User: I have a nanobody designed against a dextranase from Bacillales, possibly just one domain of the enzyme.

Target: MFSKQISVKFEAWVRMKNTTPTTARAEIQNYGGSAIYANISNNGVWKYISVSDIMVTNGQIDVGFYVDSPGGTTLHIDDARVTKQ

Starting design: QVQLQESGGGLVQAGGSLRLSCAVSGSIGEIIMMDWYRQAPGKQRELVASLRSYGRTDYADSVKGRFTITRDNAKNTVYLQMNSLKPEDTAVYYCHAAIDIGTRISELEDYWGQGTQVTVSS

Modelled complex:
């Protein structure tokens, strides 16, 4: 079964404070393919992250962020975008 | 290879203005952020102004209200308009670019210019 397919890019600026967590990542899901994880390694400054060539086959895409931390971690997200390539 | 070329430095009297330019050539990706840094003799290099893609700007407190960073995307050039210059603005000014080189999952690649001298006399 064919559906409309588009290639998209996800990008964002991220900043983690109180950065003793063991895991932080962007999670891209429910676009018609396997989940994509982009690790966030951060030292308290704003950093740019991107994921290119996401082939969306079902007209939707979910982008989320996961942080596994003992506590006190703050993740700030700015200028998050999904754009057609 | 990416190259950053600064221009527009020079000698100016206190209270005067200068406009620095930084042209980027040889880019292999998308320019995500362009910054100006400065370094005075005997001091550490400090961030002066930054401009993200999509227009967000940040300034050092010491230059807020006096300096403005702008970008001409057609020329792949960033500018630093410096008004109300003070002797303490005397420094070598460096252009910096952060470029997304287009790999599947990317972080930015950093590139630096050679620097341009700004001297503000009293």

How does it sit on the target?

Advisor: All structures and outcomes here are computed, with no experiment behind them. Numbering runs sequentially along each chain, not by an antibody scheme.

The binder's CDR3 lies along a target strand, with R104 and S106 making backbone hydrogen bonds to the target's S52 and S50. Binder I105 rests on A38 and V51, and L108 on Y48, while D100 forms a salt bridge with K9.

In CDR1, E30 also pairs with K9, I32 and M33 cover the target's W13, and I32 reaches Y48. In CDR2, R52 lies against W13 and pairs with the target's D78 and D79, R56 pairs with D78, and Y54 meets E11 and R81.

User: Would Y54K+R104Y+S106N give me a better predicted binder?

Advisor: No, a worse one is predicted. Binder Y54 hydrogen-bonded to E11, and R104 and S106 held the target strand. The variant has no reliable pose, so its contacts are unknown, and no single substitution can be blamed.

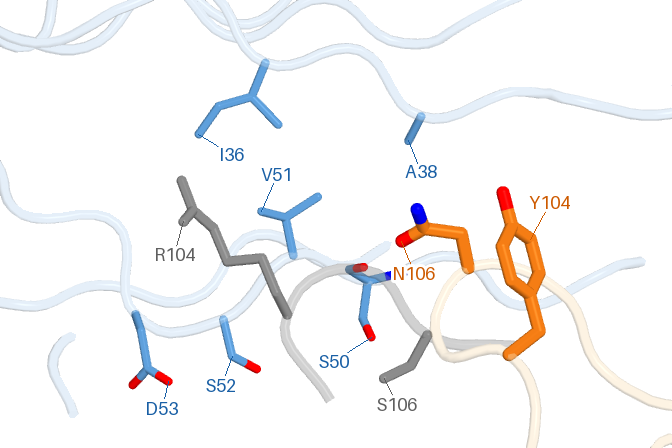
S106N and R104Y near the target's I36, A38 and S50 to D53, with old side chains gray, new ones orange and target residues blue. Each close-up shows one of several predicted models, with close polar atoms joined by dashes; the description keeps to bonds found in a majority of the models.

User: Does I32V+R56K+L108M show enhanced predicted affinity over the starting design?

Advisor: Yes, enhanced, making it the best design so far. Binder V32 keeps the contacts with W13 and Y48, and K56 keeps the salt bridge to D78. Where L108 met only Y48, M108 also reaches W13 and K47 and bonds backbone to backbone with Y48. Binder S106 adds a hydrogen bond to S50. Flexible methionine may fit this aromatic patch better, though this variant cannot apportion the credit.

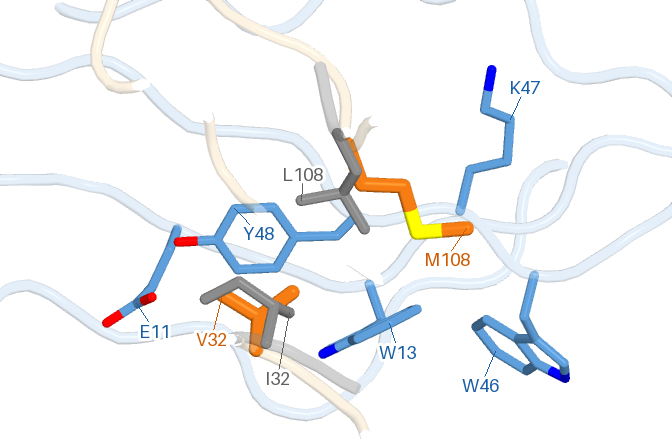
L108M and I32V beside the target's W13, W46, K47 and Y48.

User: In what direction, if any, would S106D move predicted binding from there?

Advisor: Sharply downward. Binder S106 bonded to the target's S50 through both backbone and side chain; with aspartate, no dependable pose emerges. A larger, charged group may be hard to accommodate where the strands meet.

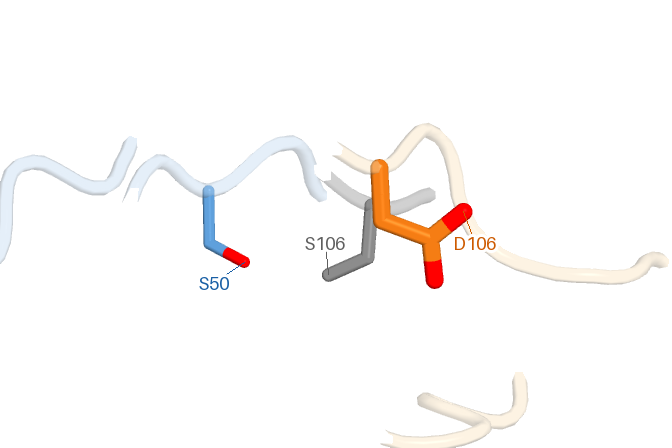
S106D beside the target's S50.

User: Is I105H predicted to bind worse than the best design so far?

Advisor: Yes, far worse. Binder I105 lay on the target's A38 and V51, and the variant cannot be placed with confidence. A polar ring is probably a poor match for that nonpolar spot.

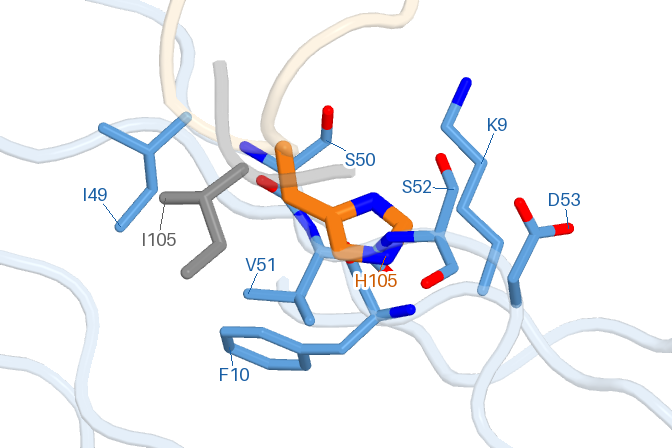
I105H near the target's K9, F10 and I49 to D53, with the variant laid onto the earlier design's pose.

User: Is Y54W+R104N+E107L expected to increase affinity?

Advisor: No, a large decrease is expected, with no trustworthy pose. The substitutions touch Y54's contacts with E11 and R81, R104's hold on the target's S52, and E107's hydrogen bonds to the target's S41. Leucine cannot make side-chain hydrogen bonds, but any of the three could be responsible.

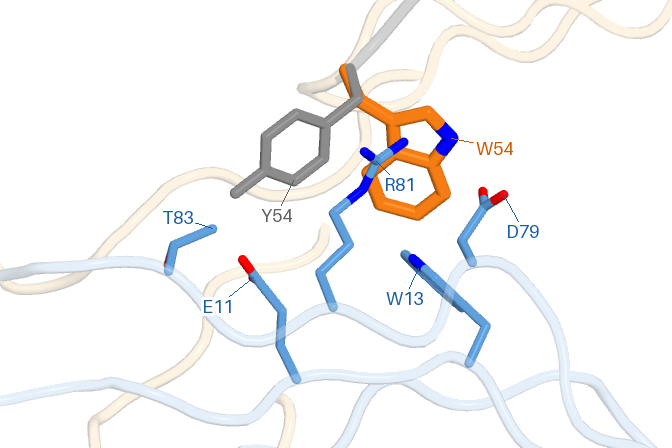
Y54W near the target's E11, W13, D79, R81 and T83, with the variant laid onto the earlier design's pose.

User: Would ordering S106G get me a better predicted binder?

Advisor: No, the prediction is worse. Glycine keeps the backbone bond to the target's S50 but loses serine's additional one. Binder I105 also leaves V51, and M108 loses its backbone pairing with Y48. Serine seems to steady this stretch of CDR3, being small yet able to hydrogen-bond.

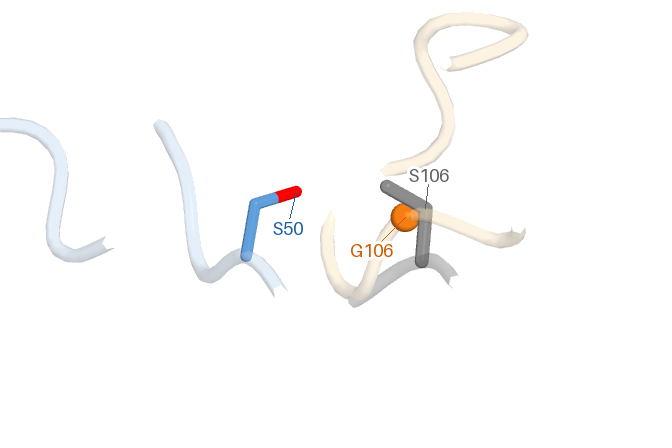
S106G beside the target's S50.

User: Does M33Y+R52I+E107Y show enhanced affinity in the predictions?

Advisor: No, greatly diminished, and its placement is uncertain. Binder M33 and R52 lay against W13, R52 paired with D78 and D79, and E107 bonded to S41. Isoleucine cannot form those salt bridges, a plausible cost that is not separated from the other changes.

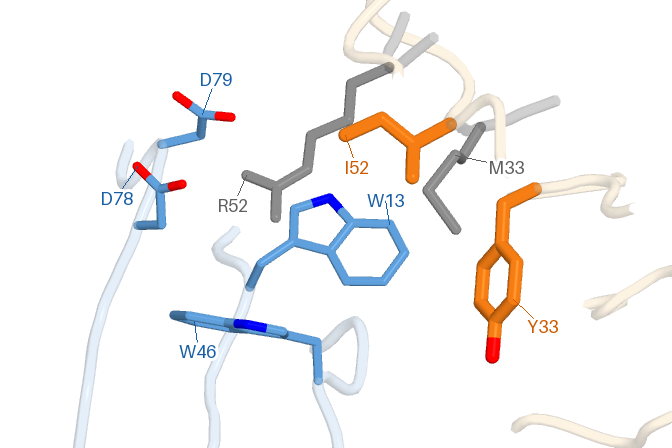
R52I and M33Y near the target's W13, W46, D78 and D79.

User: Which way, if at all, would R104S move predicted binding?

Advisor: Downward. Serine preserves the backbone pairing with the target's S52, but arginine's further hydrogen bond to that backbone is gone. This suggests that the long side chain contributes something of its own.

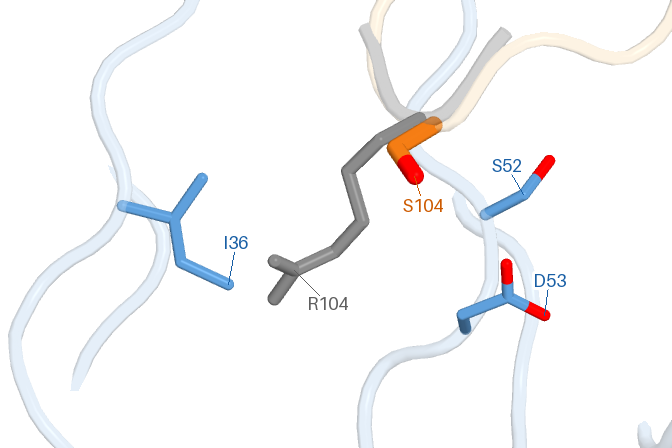
R104S near the target's I36, S52 and D53.

User: Is Y54W alone predicted to bind worse than the best design so far?

Advisor: Yes, much worse. Tyrosine hydrogen-bonded to the target's E11 and lay against E11 and R81; tryptophan yields no credible pose. The larger ring may not fit among these charged residues. This substitution could by itself account for the earlier triple variant that contained it.

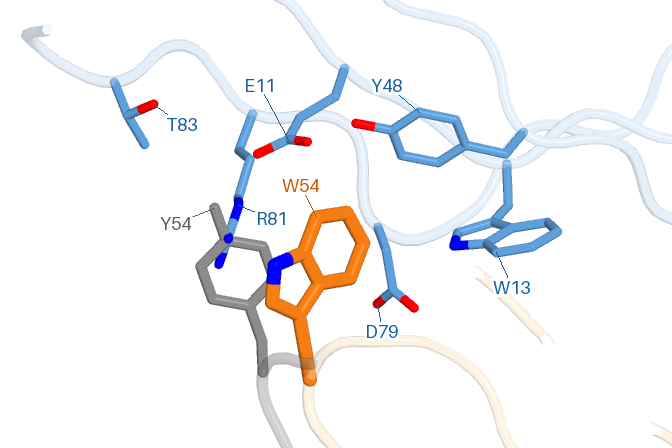
Y54W near the target's E11, W13, Y48, D79, R81 and T83.

User: Should I expect R52G+Y54P+I105L to increase affinity?

Advisor: No, a steep decrease is expected, and the pose is unresolved. Glycine removes the binder arginine that reached W13, D78 and D79. Proline replaces the ring at E11 and R81 and may distort CDR2, while leucine reshapes the side chain that sat on A38 and V51. Their individual effects are unknown.

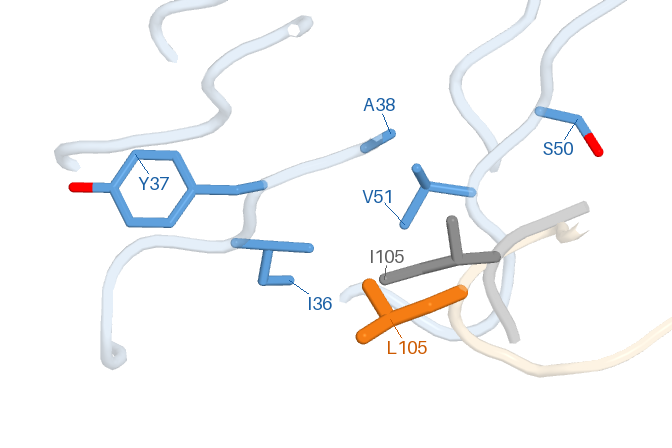
I105L near the target's I36, Y37, A38, S50 and V51.

User: Would V32A+R52K+Y54R give me a better predicted binder than I have now?

Advisor: No, a far worse one is predicted, without a dependable pose. Alanine offers less surface to W13 and Y48. Lysine keeps the charge facing D78 and D79 but lacks arginine's flat, branched tip, and R54 might repel the target's R81. These remain untested possibilities.

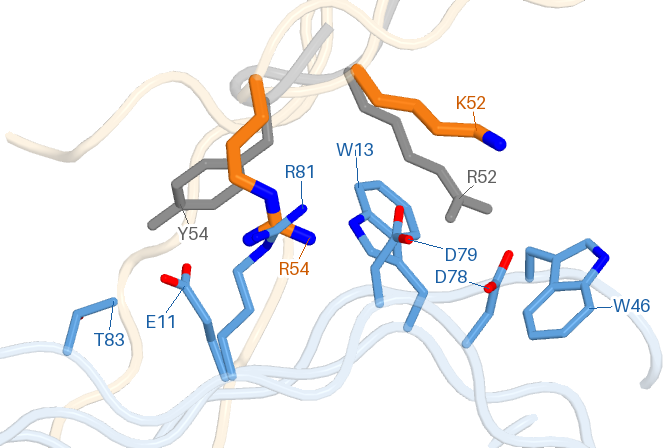
Y54R and R52K near the target's E11, W13, D78, D79 and R81, with the variant laid onto the earlier design's pose.

User: Does V32I show enhanced predicted affinity over the best design so far?

Advisor: No, diminished. Both side chains rest on the target's W13 and Y48, so the contacts do not explain the difference. Since this undoes one part of I32V+R56K+L108M, it suggests that valine contributed to that gain.

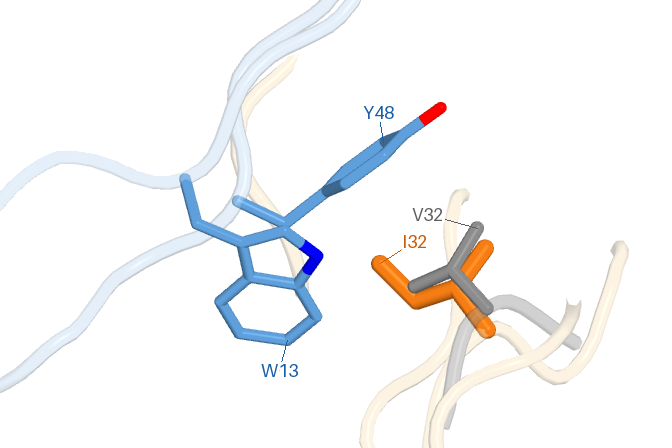
V32I beside the target's W13 and Y48.

User: In what direction, if any, would A98G move modelled binding?

Advisor: Upward, and it becomes the best design so far. Binder A98, in CDR3, only grazed W13, and glycine makes no lasting contact. Elsewhere, binder R104 gains a hydrogen bond to the D53 backbone, E107 settles against S41, and D110 forms a salt bridge with K47, although D100 loses a hydrogen bond to Y48. Glycine may give the loop room or freedom to adjust.

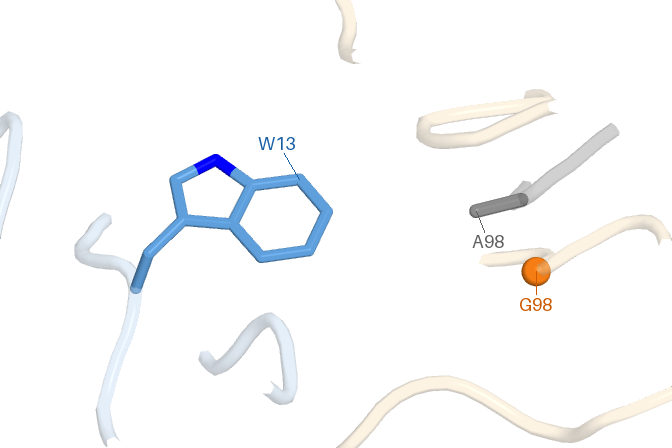
A98G near the target's W13.

User: Is M108L predicted to bind worse than that design?

Advisor: Yes, far worse, with no reliable pose. Binder M108 spanned W13, K47 and Y48 and paired with the Y48 backbone. Branched leucine may lack the reach for this. The starting design did have a pose with L108, so the size of the penalty probably depends on the other substitutions now present.

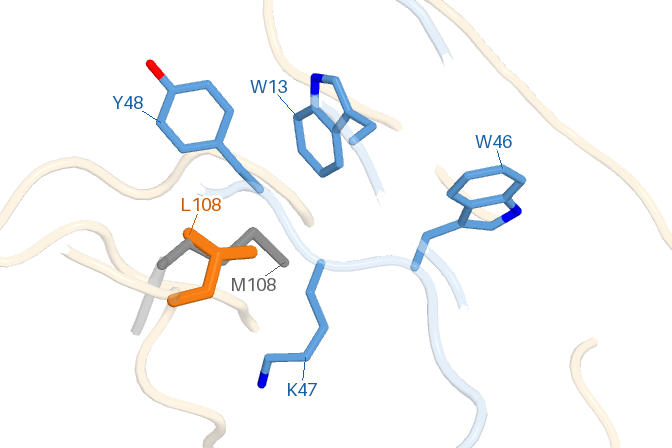
M108L near the target's W13, W46, K47 and Y48.

User: Is Y54S expected to increase affinity?

Advisor: Yes, an increase is expected, making this the best design so far. Serine gives up tyrosine's contacts with the target's E11 and R81 and makes no steady ones itself, while binder S106 loses its additional bond to S50. The contacts therefore do not explain the gain. Together with Y54W, it hints that bulk here is a burden.

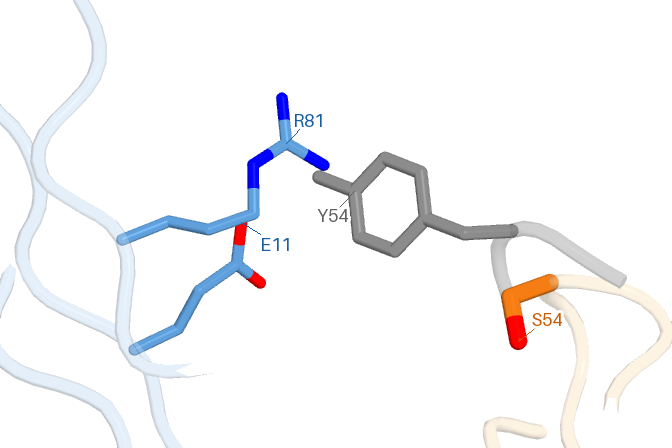
Y54S near the target's E11 and R81.

User: Would ordering T103R get me a better predicted binder?

Advisor: No, an equivalent one is predicted, so threonine stays. At this CDR3 position, both side chains merely brush the target's S52, which probably leaves the added length and charge with little to do.

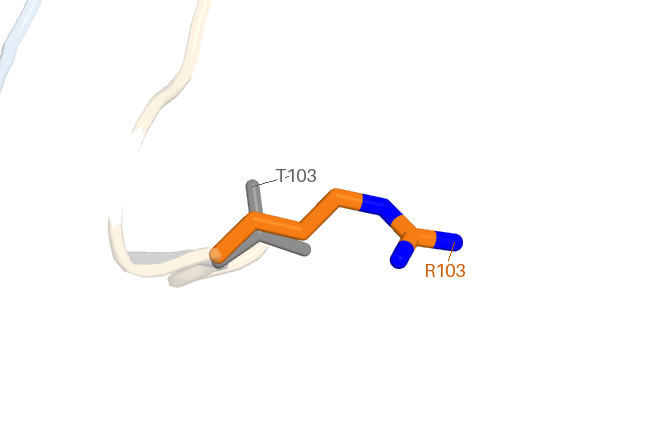
T103R, with no target residue close enough to be drawn.

User: Which design comes out best overall?

Advisor: The one carrying I32V+Y54S+R56K+A98G+L108M. It is predicted to bind far better than the start, with moderate confidence in the modelled interface.

Final design: QVQLQESGGGLVQAGGSLRLSCAVSGSIGEIVMMDWYRQAPGKQRELVASLRSSGKTDYADSVKGRFTITRDNAKNTVYLQMNSLKPEDTAVYYCHAGIDIGTRISEMEDYWGQGTQVTVSS

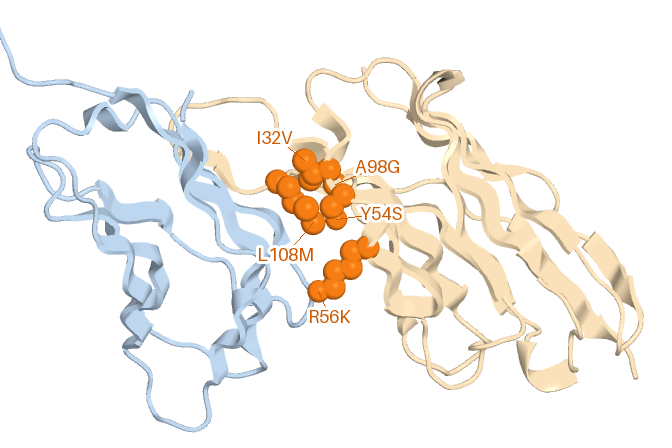
The whole final complex, with the target pale blue, the binder pale orange and side chains that differ from the start as orange spheres.

User: What does this target want from a binder?

Advisor: The predictions favor a CDR3 that pairs with the target's backbone at Y48, S50 and S52. Along that loop they favor arginine at 104 for its extra hydrogen bonding, nonpolar isoleucine at 105 against A38 and I36, and small, polar serine at 106. Flexible methionine at 108 joins V32 and M33 in covering W13, and also lies on Y48.

Polar contacts surround this core: binder R52 and K56 face the acidic D78 and D79 patch, E107 bonds to S41, and D110 pairs with K47. Substitutions at 33, 52, 56 and 107 come only in combinations, so their individual requirements are less certain.

The predictions also favor serine at 54 and glycine at 98, though neither holds the target directly. They argue against tryptophan at 54, histidine at 105, aspartate or glycine at 106, serine at 104, and a return to isoleucine at 32 or leucine at 108.